An arginine on one of the target's helices is the landmark of this site: it carries a positive charge, and the starting binder meets it with two aspartates and the ring of a tyrosine. The target is a DUF222 domain-containing protein from Anaeromyxobacter, and the binder is a 75-residue miniprotein. Every structure here is a computed model, and every effect on binding is a calculated estimate that no experiment has tested.

Target sequence: MPDAAPASLDTVALLHRLAELAGHERHTQVEFLLHLDVFDQRRAWAEAGYPSLWEWCVRALHLSEGAAGRRIGAMRVLRRFPGLAEPLRDGRLSLSTAAALAPVLTEGNWEELVGRAAYKTKAETERAGPRSSRSMSTATRCGSPSMPS

Starting binder sequence: MIKEEQLRKLKKYKKYYENKAEQTIKDYKKDKEKNSLSYYESEDLLAYYLDLLDYYEDEEKAYADLIEVVEEIYP

Structure prediction before any mutation:
Amino acid sequence: MPDAAPASLDTVALLHRLAELAGHERHTQVEFLLHLDVFDQRRAWAEAGYPSLWEWCVRALHLSEGAAGRRIGAMRVLRRFPGLAEPLRDGRLSLSTAAALAPVLTEGNWEELVGRAAYKTKAETERAGPRSSRSMSTATRCGSPSMPS
Amino acid sequence: MIKEEQLRKLKKYKKYYENKAEQTIKDYKKDKEKNSLSYYESEDLLAYYLDLLDYYEDEEKAYADLIEVVEEIYP
């Protein structure tokens, strides 16, 4: 049975569909990290002729440098603490927060730190708008830029 | 004890990513001024540096959040 076009969904149905799709994206992302971990442990990027996993992700998979950095960082922490897969799947942790946990996680503290970090991120989202106050301006939004000297 | 070491590491990494974000903006301005760029090349340059800036800012925020977490859990 074909899915209904997005424009035909009422707003409540659309909200539920978007939440479902966001969940699928997070699940796929964790699957990517698990596979990337195996690929990295085999050093398969070297067999493919790349000098690093980062270079392979950027050049072979066409990830941006930021996208590659987030995923490699999170993958390395997930390798040490497989229990992080579930908070990543359900959206309690971002890739950036997972990667940032690396210097401080231990067997004795990881469940509490992960739980508190997930809760803290939620509270901050409710407090204020986006942090990207340093965004670069575009000099011309509506036309072709002139050739600067 | 362990709290102090954790905070030291987190503050070190927070500062590192803060500096990377500032440097990214400087590098963008330098590259933009140095090159004669078409409209599409200018958009590609901006997209590259915005991606990096977004990444560094996300990491800085993650470390800032974790500093608060450690201070709250381990008084």

The landmark is the target's Arg70. In the starting model, the binder's Asp54 and Asp58 form salt bridges with it and Tyr55 packs against it. Farther along, the binder's second helix runs past Ser96 and Ala100 towards Lys120, while its first helix leans on Pro103 and Val104. Target loop residues around Arg134 and Met136 complete the site.

Each candidate below changes the best design so far. A substitution is carried forward only if it is predicted to improve binding; otherwise that design stays as it is.

What happens when p.Gln6Asn shortens a side chain near the start of the binder's first helix?

Prediction: affinity is higher, so Asn6 is carried forward. Gln6 packs on the target's Val104 and its side chain hydrogen-bonds to that residue's backbone. Asn6 keeps the packing but loses the hydrogen bond. The pose shifts, and the binder's Lys9 gains a hydrogen bond to the backbone of Pro103. That new bond may offset the lost one, but the contacts do not fully explain a net gain.

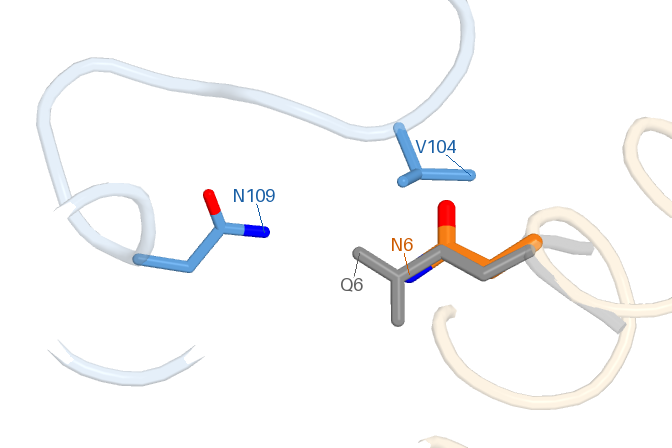
Close-up of p.Gln6Asn, with the old side chain gray, the new one orange, and the target's Val104 and Asn109 blue. In every panel, a dashed line is a polar contact in that particular model; a bond that most other predictions lack is treated as absent in the text.

In the second helix, p.Asp54Ser swaps a charged side chain for a small hydroxyl. How does binding respond?

Prediction: the substitution is expected to reduce affinity. Asp54 forms a salt bridge with the target's Arg70. Ser54 meets the same arginine through hydrogen bonds, one from its side chain and one from its backbone. Losing the charge attraction may contribute, but the pose also moves and the binder's Tyr49 gains packing on Met136, so the cause stays open.

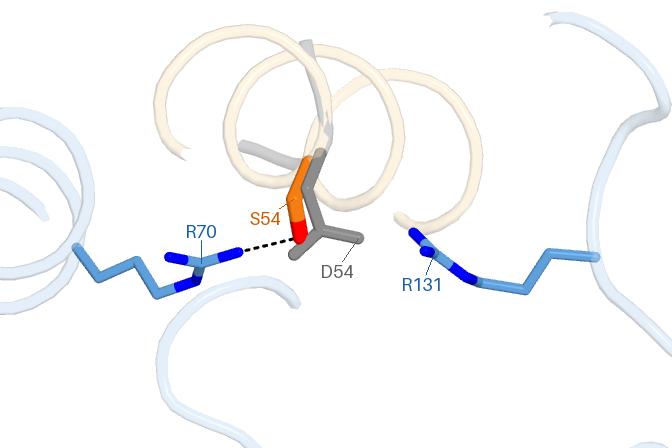
Close-up of p.Asp54Ser beside the target's Arg70 and Arg131.

Does it matter if p.Ile25Lys puts a positive charge on the first helix in place of a greasy side chain?

Prediction: affinity is about unchanged. In this model Ile25 only grazes the target's Met136, and Lys25 holds no lasting contact. With so little touching before or after, a small effect is unsurprising, even though the pose shifts.

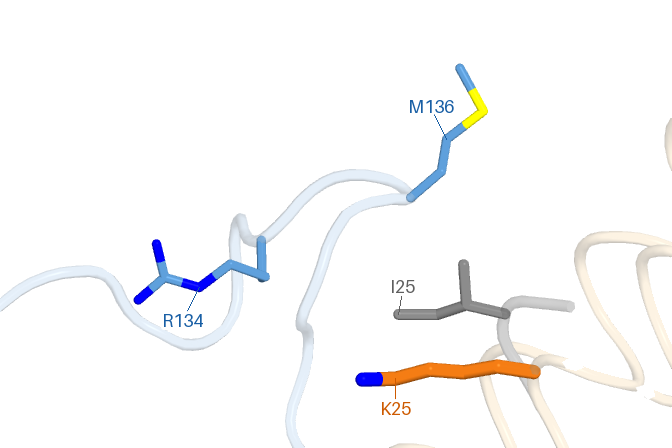
Close-up of p.Ile25Lys near the target's Arg134 and Met136.

What if p.Tyr48Leu removes an aromatic ring from the second helix?

Prediction: the candidate is expected to be a much weaker binder. Tyr48 packs on the target's Glu65, whereas the leucine version yields no pose that can be trusted, so its new contacts cannot be read. Leucine lacks both the ring and the hydroxyl, and one or both may matter here.

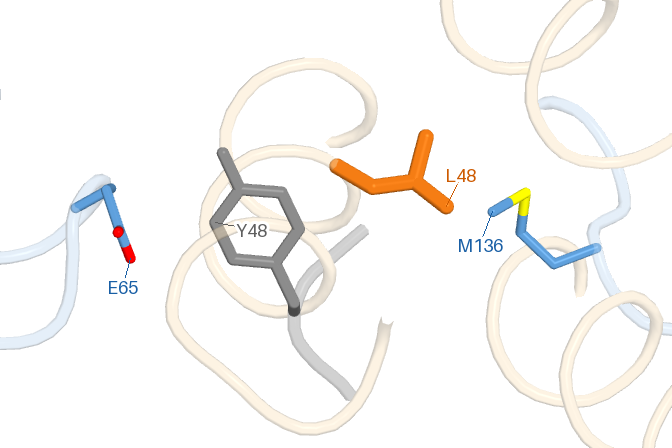
Close-up of p.Tyr48Leu, laid onto the earlier design's pose, with the target's Glu65 and Met136.

Also in the second helix, p.Asp51Phe trades a small acid for a large aromatic. Can the site take it?

Prediction: it is expected to hurt binding badly. The side chain of Asp51 hydrogen-bonds to the target's Ser64 and to the backbone of Glu65 and Gly66, despite the like charge of Glu65 nearby. The model of the phenylalanine version is too uncertain to interpret. A likely factor is that phenylalanine's side chain cannot form hydrogen bonds of this kind.

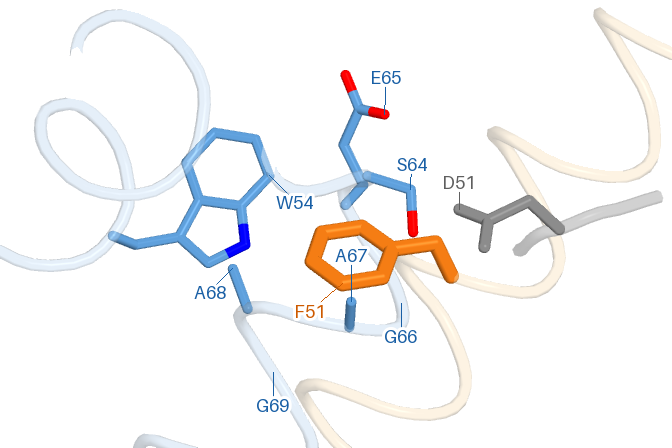
Close-up of p.Asp51Phe, laid onto the earlier design's pose, with target residues including Ser64, Glu65 and Gly66.

Further down the second helix, p.Tyr63Leu replaces an aromatic side chain with an aliphatic one. Is greasiness enough?

Prediction: the modelled interaction gets much weaker. Tyr63 packs on both Ala100 and Pro103 of the target, while Leu63 keeps only Ala100. The pose shifts too: the binder's Glu72 gains a salt bridge with Arg116, and Asp51 loses its hydrogen bond to the backbone of Glu65. The lost reach to Pro103 is a plausible part of the cost.

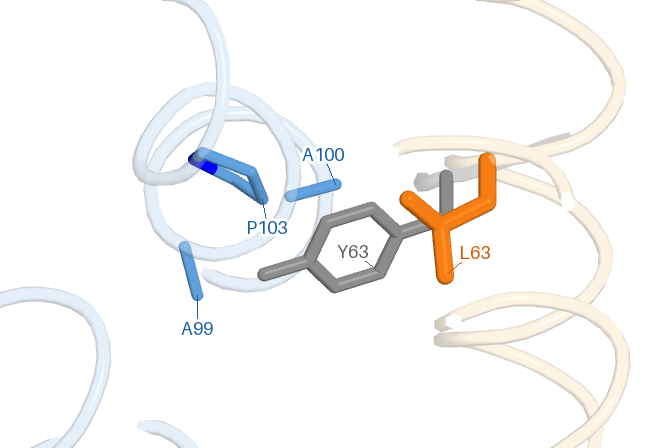
Close-up of p.Tyr63Leu with the target's Ala99, Ala100 and Pro103.

What does p.Met1Asn do at the loose end of the chain, ahead of the first helix?

Prediction: binding stays roughly level. Neither Met1 nor Asn1 makes a steady contact with the target. The pose moves somewhat, but a residue this far from the interface probably has little direct say.

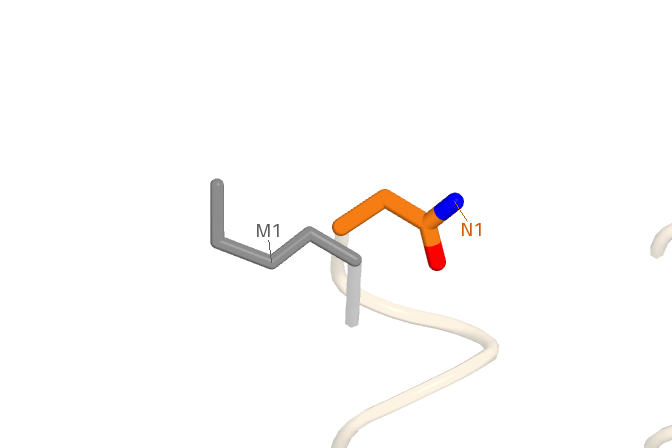
Close-up of p.Met1Asn, where no target residue is close enough to be drawn.

In the second helix, p.Asp58Asn keeps nearly the same shape but removes the negative charge. Which matters more?

Prediction: affinity is much lower. Asp58 forms a salt bridge with the target's Arg70; Asn58 has only a glancing touch on Ser96, and the pose shifts. Because the two side chains are so close in size, the missing charge is the likeliest reason.

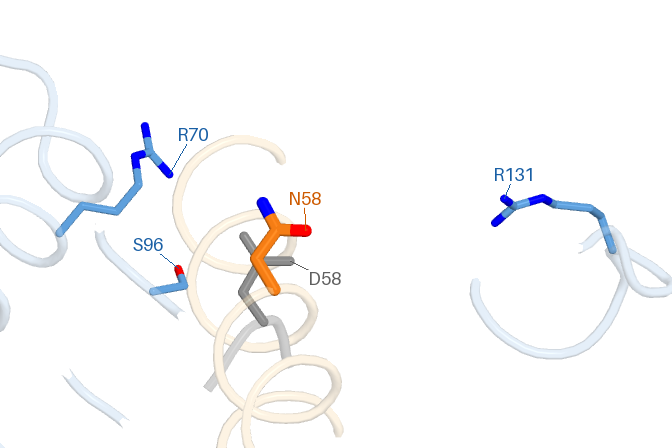
Close-up of p.Asp58Asn with the target's Arg70, Ser96 and Arg131.

Could a bigger ring serve better at position 28 of the first helix, as in p.Tyr28Trp?

Prediction: the substitution is expected to reduce affinity sharply. In the model being changed, Tyr28 has no steady contact with the target, and the tryptophan version settles into no reliable pose. The contacts therefore do not explain the drop; tryptophan's extra bulk is one possibility.

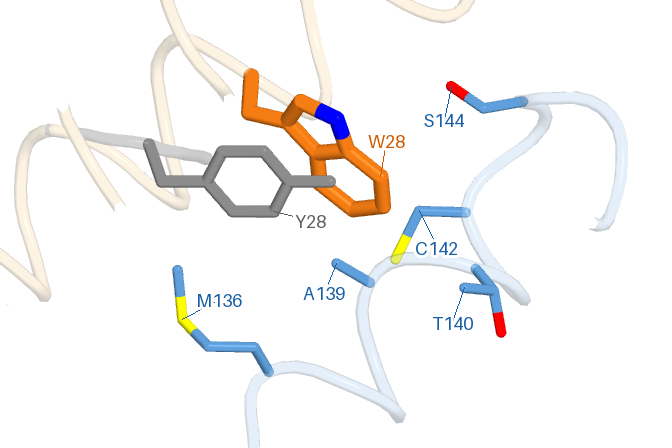
Close-up of p.Tyr28Trp, laid onto the earlier design's pose, with target residues including Met136, Ala139 and Thr140.

And p.Leu46Phe, which adds a ring near the start of the second helix?

Prediction: no real change in affinity is expected. Leu46 makes no steady contact in this model, while Phe46 packs on the target's Met136. At the same time the pose shifts, and the binder's Asp54 exchanges its salt bridge with Arg70 for a hydrogen bond from its backbone. The gain and the loss may roughly cancel.

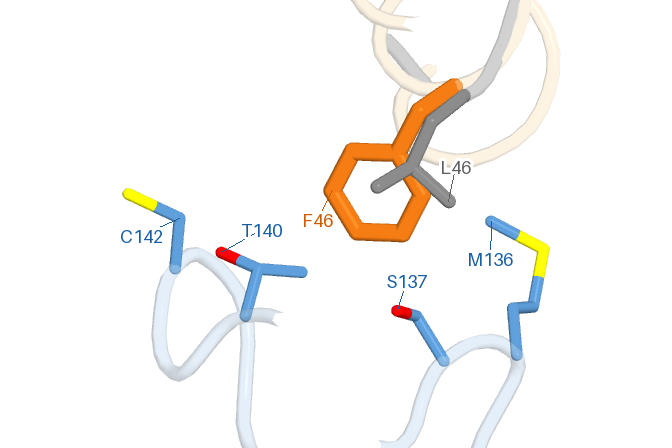
Close-up of p.Leu46Phe with the target's Met136, Ser137, Thr140 and Cys142.

What follows when p.Glu57Trp puts a large aromatic in place of an acid on the second helix?

Prediction: the candidate is expected to be a far weaker binder. Glu57 forms a salt bridge with the target's Arg134. With tryptophan, no dependable pose emerges. Tryptophan is uncharged and much bulkier, so it cannot replace that salt bridge and may also crowd the loop.

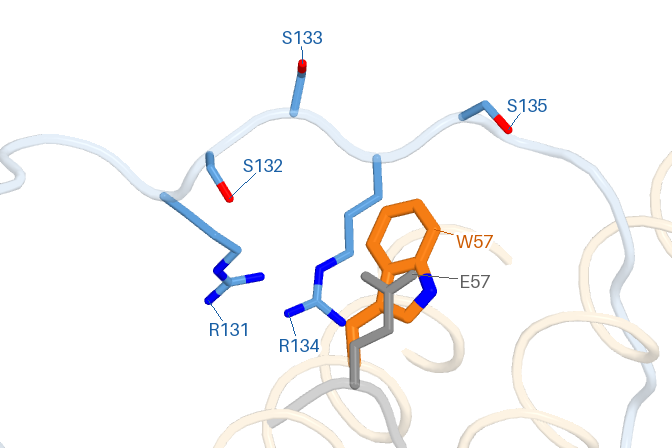
Close-up of p.Glu57Trp with target residues including Arg131, Ser133 and Arg134.

Two positions along, p.Glu59Leu also removes an acid, this time for a mid-sized greasy side chain. Same result?

Prediction: the modelled interaction gets stronger, and Leu59 joins Asn6 in the best design so far. Glu59 both packs on the target's Ser96 and hydrogen-bonds to it; Leu59 keeps the packing alone. An uncharged, nonpolar side chain may simply suit this spot better, enough to outweigh one hydrogen bond.

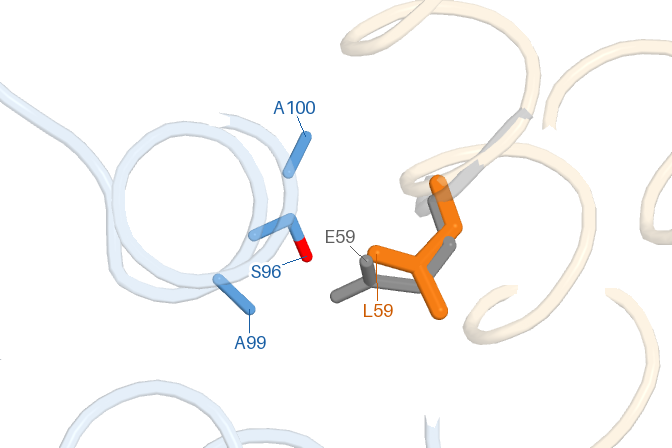
Close-up of p.Glu59Leu with the target's Ser96, Ala99 and Ala100.

How does the second helix fare with p.Tyr56His?

Prediction: affinity holds about steady. The side chain of Tyr56 hydrogen-bonds to the backbone of the target's Ser146, and His56 makes no steady contact. Elsewhere, the binder's Tyr55 gains packing on the target's Trp54, and Glu57 gains a hydrogen bond to Ser133. These gains may make up for the loss.

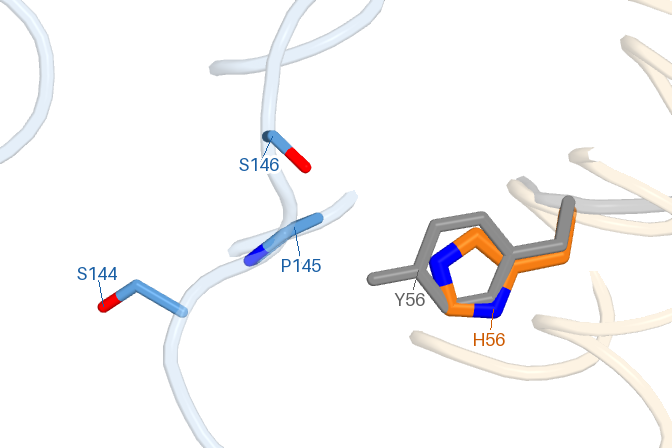
Close-up of p.Tyr56His with the target's Ser144, Pro145 and Ser146.

Near the far end of the second helix, p.Glu68Asp shortens an acid but keeps its charge. Does length count?

Prediction: there is next to no difference in affinity. Both Glu68 and Asp68 pack on the target's Lys120 and form a salt bridge with it. The preserved charge probably explains the even result.

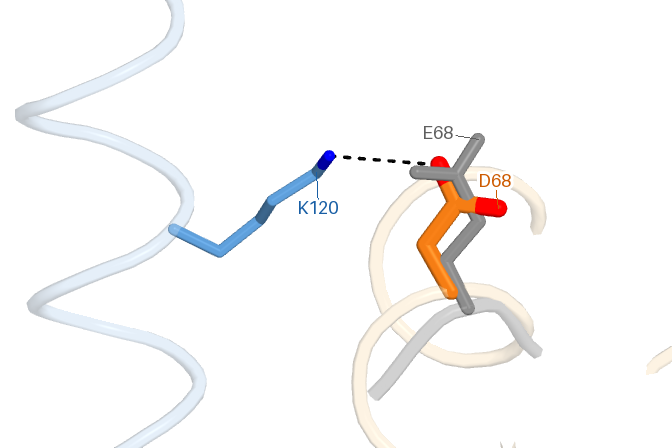
Close-up of p.Glu68Asp beside the target's Lys120.

On the first helix, p.Lys30Arg exchanges one positive side chain for another. What changes?

Prediction: very little, with affinity about the same. Lys30 lightly brushes the target's Thr140, and Arg30 makes no steady contact. The charge is kept and there is hardly any contact to lose.

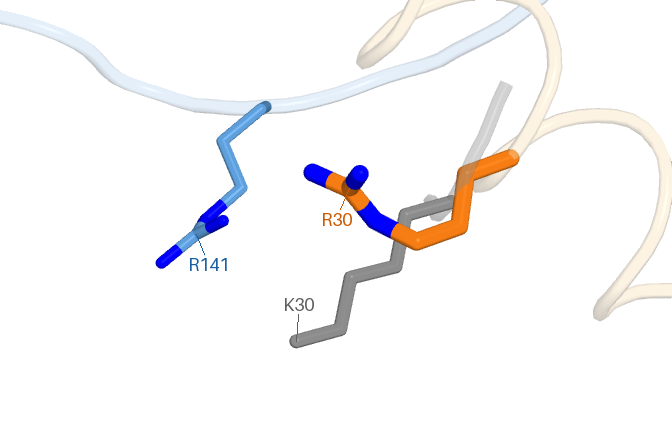
Close-up of p.Lys30Arg near the target's Arg141.

Now p.Asp54Ser returns, on a design that has Leu59. Does the earlier result repeat?

Prediction: not this time; affinity is about the same. Asp54 has a salt bridge with the target's Arg70 plus a hydrogen bond from its own backbone. Ser54 keeps the backbone bond and adds one from its side chain. Hydrogen bonds may stand in for the charge here, though the contacts do not show why the earlier background responds worse.

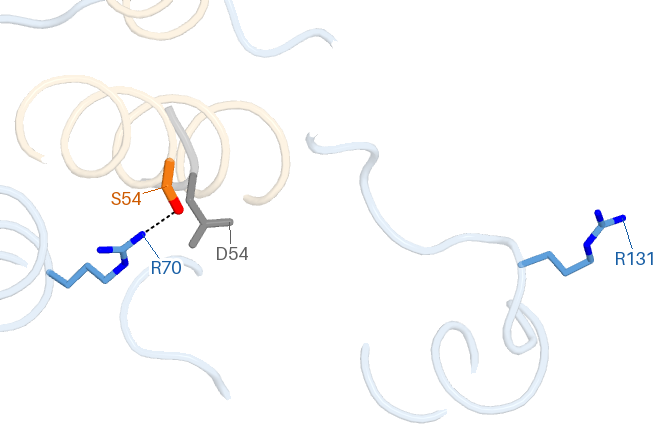
Close-up of p.Asp54Ser, tried on the later design, with the target's Arg70 and Arg131.

Finally, p.Tyr63Ile tries another aliphatic side chain where leucine was tried before. Does its branched shape help?

Prediction: it is expected to hurt, though less severely than leucine did in the earlier background. Tyr63 packs on the target's Ala100 and Pro103, and Ile63 keeps only Ala100, just as leucine did. The binder's Tyr13 gains packing on Ala100, but Lys9 loses its hydrogen bond to the backbone of Pro103. Again, the smaller side chain's lost contact with Pro103 is a plausible cause.

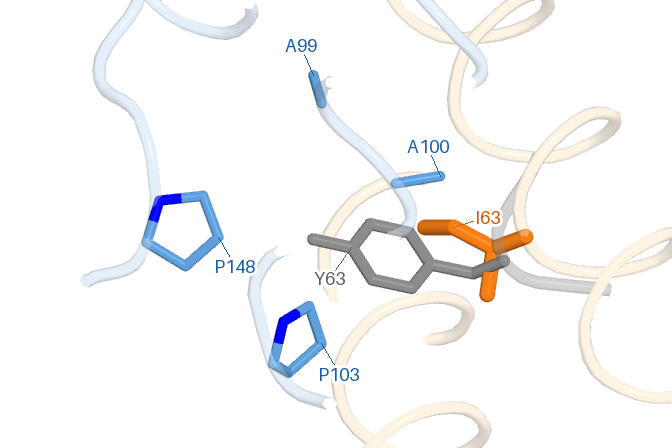
Close-up of p.Tyr63Ile with the target's Ala99, Ala100, Pro103 and Pro148.

The overall best design carries p.Gln6Asn/p.Glu59Leu and is expected to be a far stronger binder than the starting design.

Final binder sequence: MIKEENLRKLKKYKKYYENKAEQTIKDYKKDKEKNSLSYYESEDLLAYYLDLLDYYEDLEKAYADLIEVVEEIYP

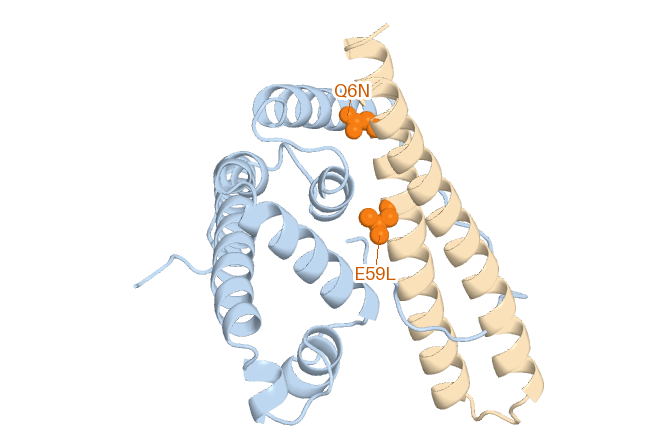
The whole final complex, with the target pale blue, the binder pale orange, and the side chains that differ from the start shown as orange spheres.

What does this target want from a binder? The predictions favor a second helix that carries most of the interface. Position 58 calls for a negative charge facing Arg70, since even the close match asparagine is costly. Position 54 is less strict: serine looks worse in one background and equal in another. At 51, an acid that can hydrogen-bond around Ser64 to Gly66 is favored over phenylalanine, and at 57 an acid facing Arg134 is favored over tryptophan. Position 68 accepts either acid beside Lys120.

Position 63 favors tyrosine, which reaches both Ala100 and Pro103; leucine and isoleucine both fall short. Tyrosine is also preferred at 48 over leucine and at 28 over tryptophan, though the reasons there are less clear. Beside Ser96, position 59 prefers leucine to glutamate, and near Val104 position 6 prefers asparagine to glutamine. Positions 1, 25, 30, 46 and 56 tolerate the single substitution tried at each.

The predictions advise against discarding the acid that faces Arg70 from position 58, forcing large aromatics into positions 51 and 57, or trimming the tyrosines at 48 and 63 to aliphatic side chains.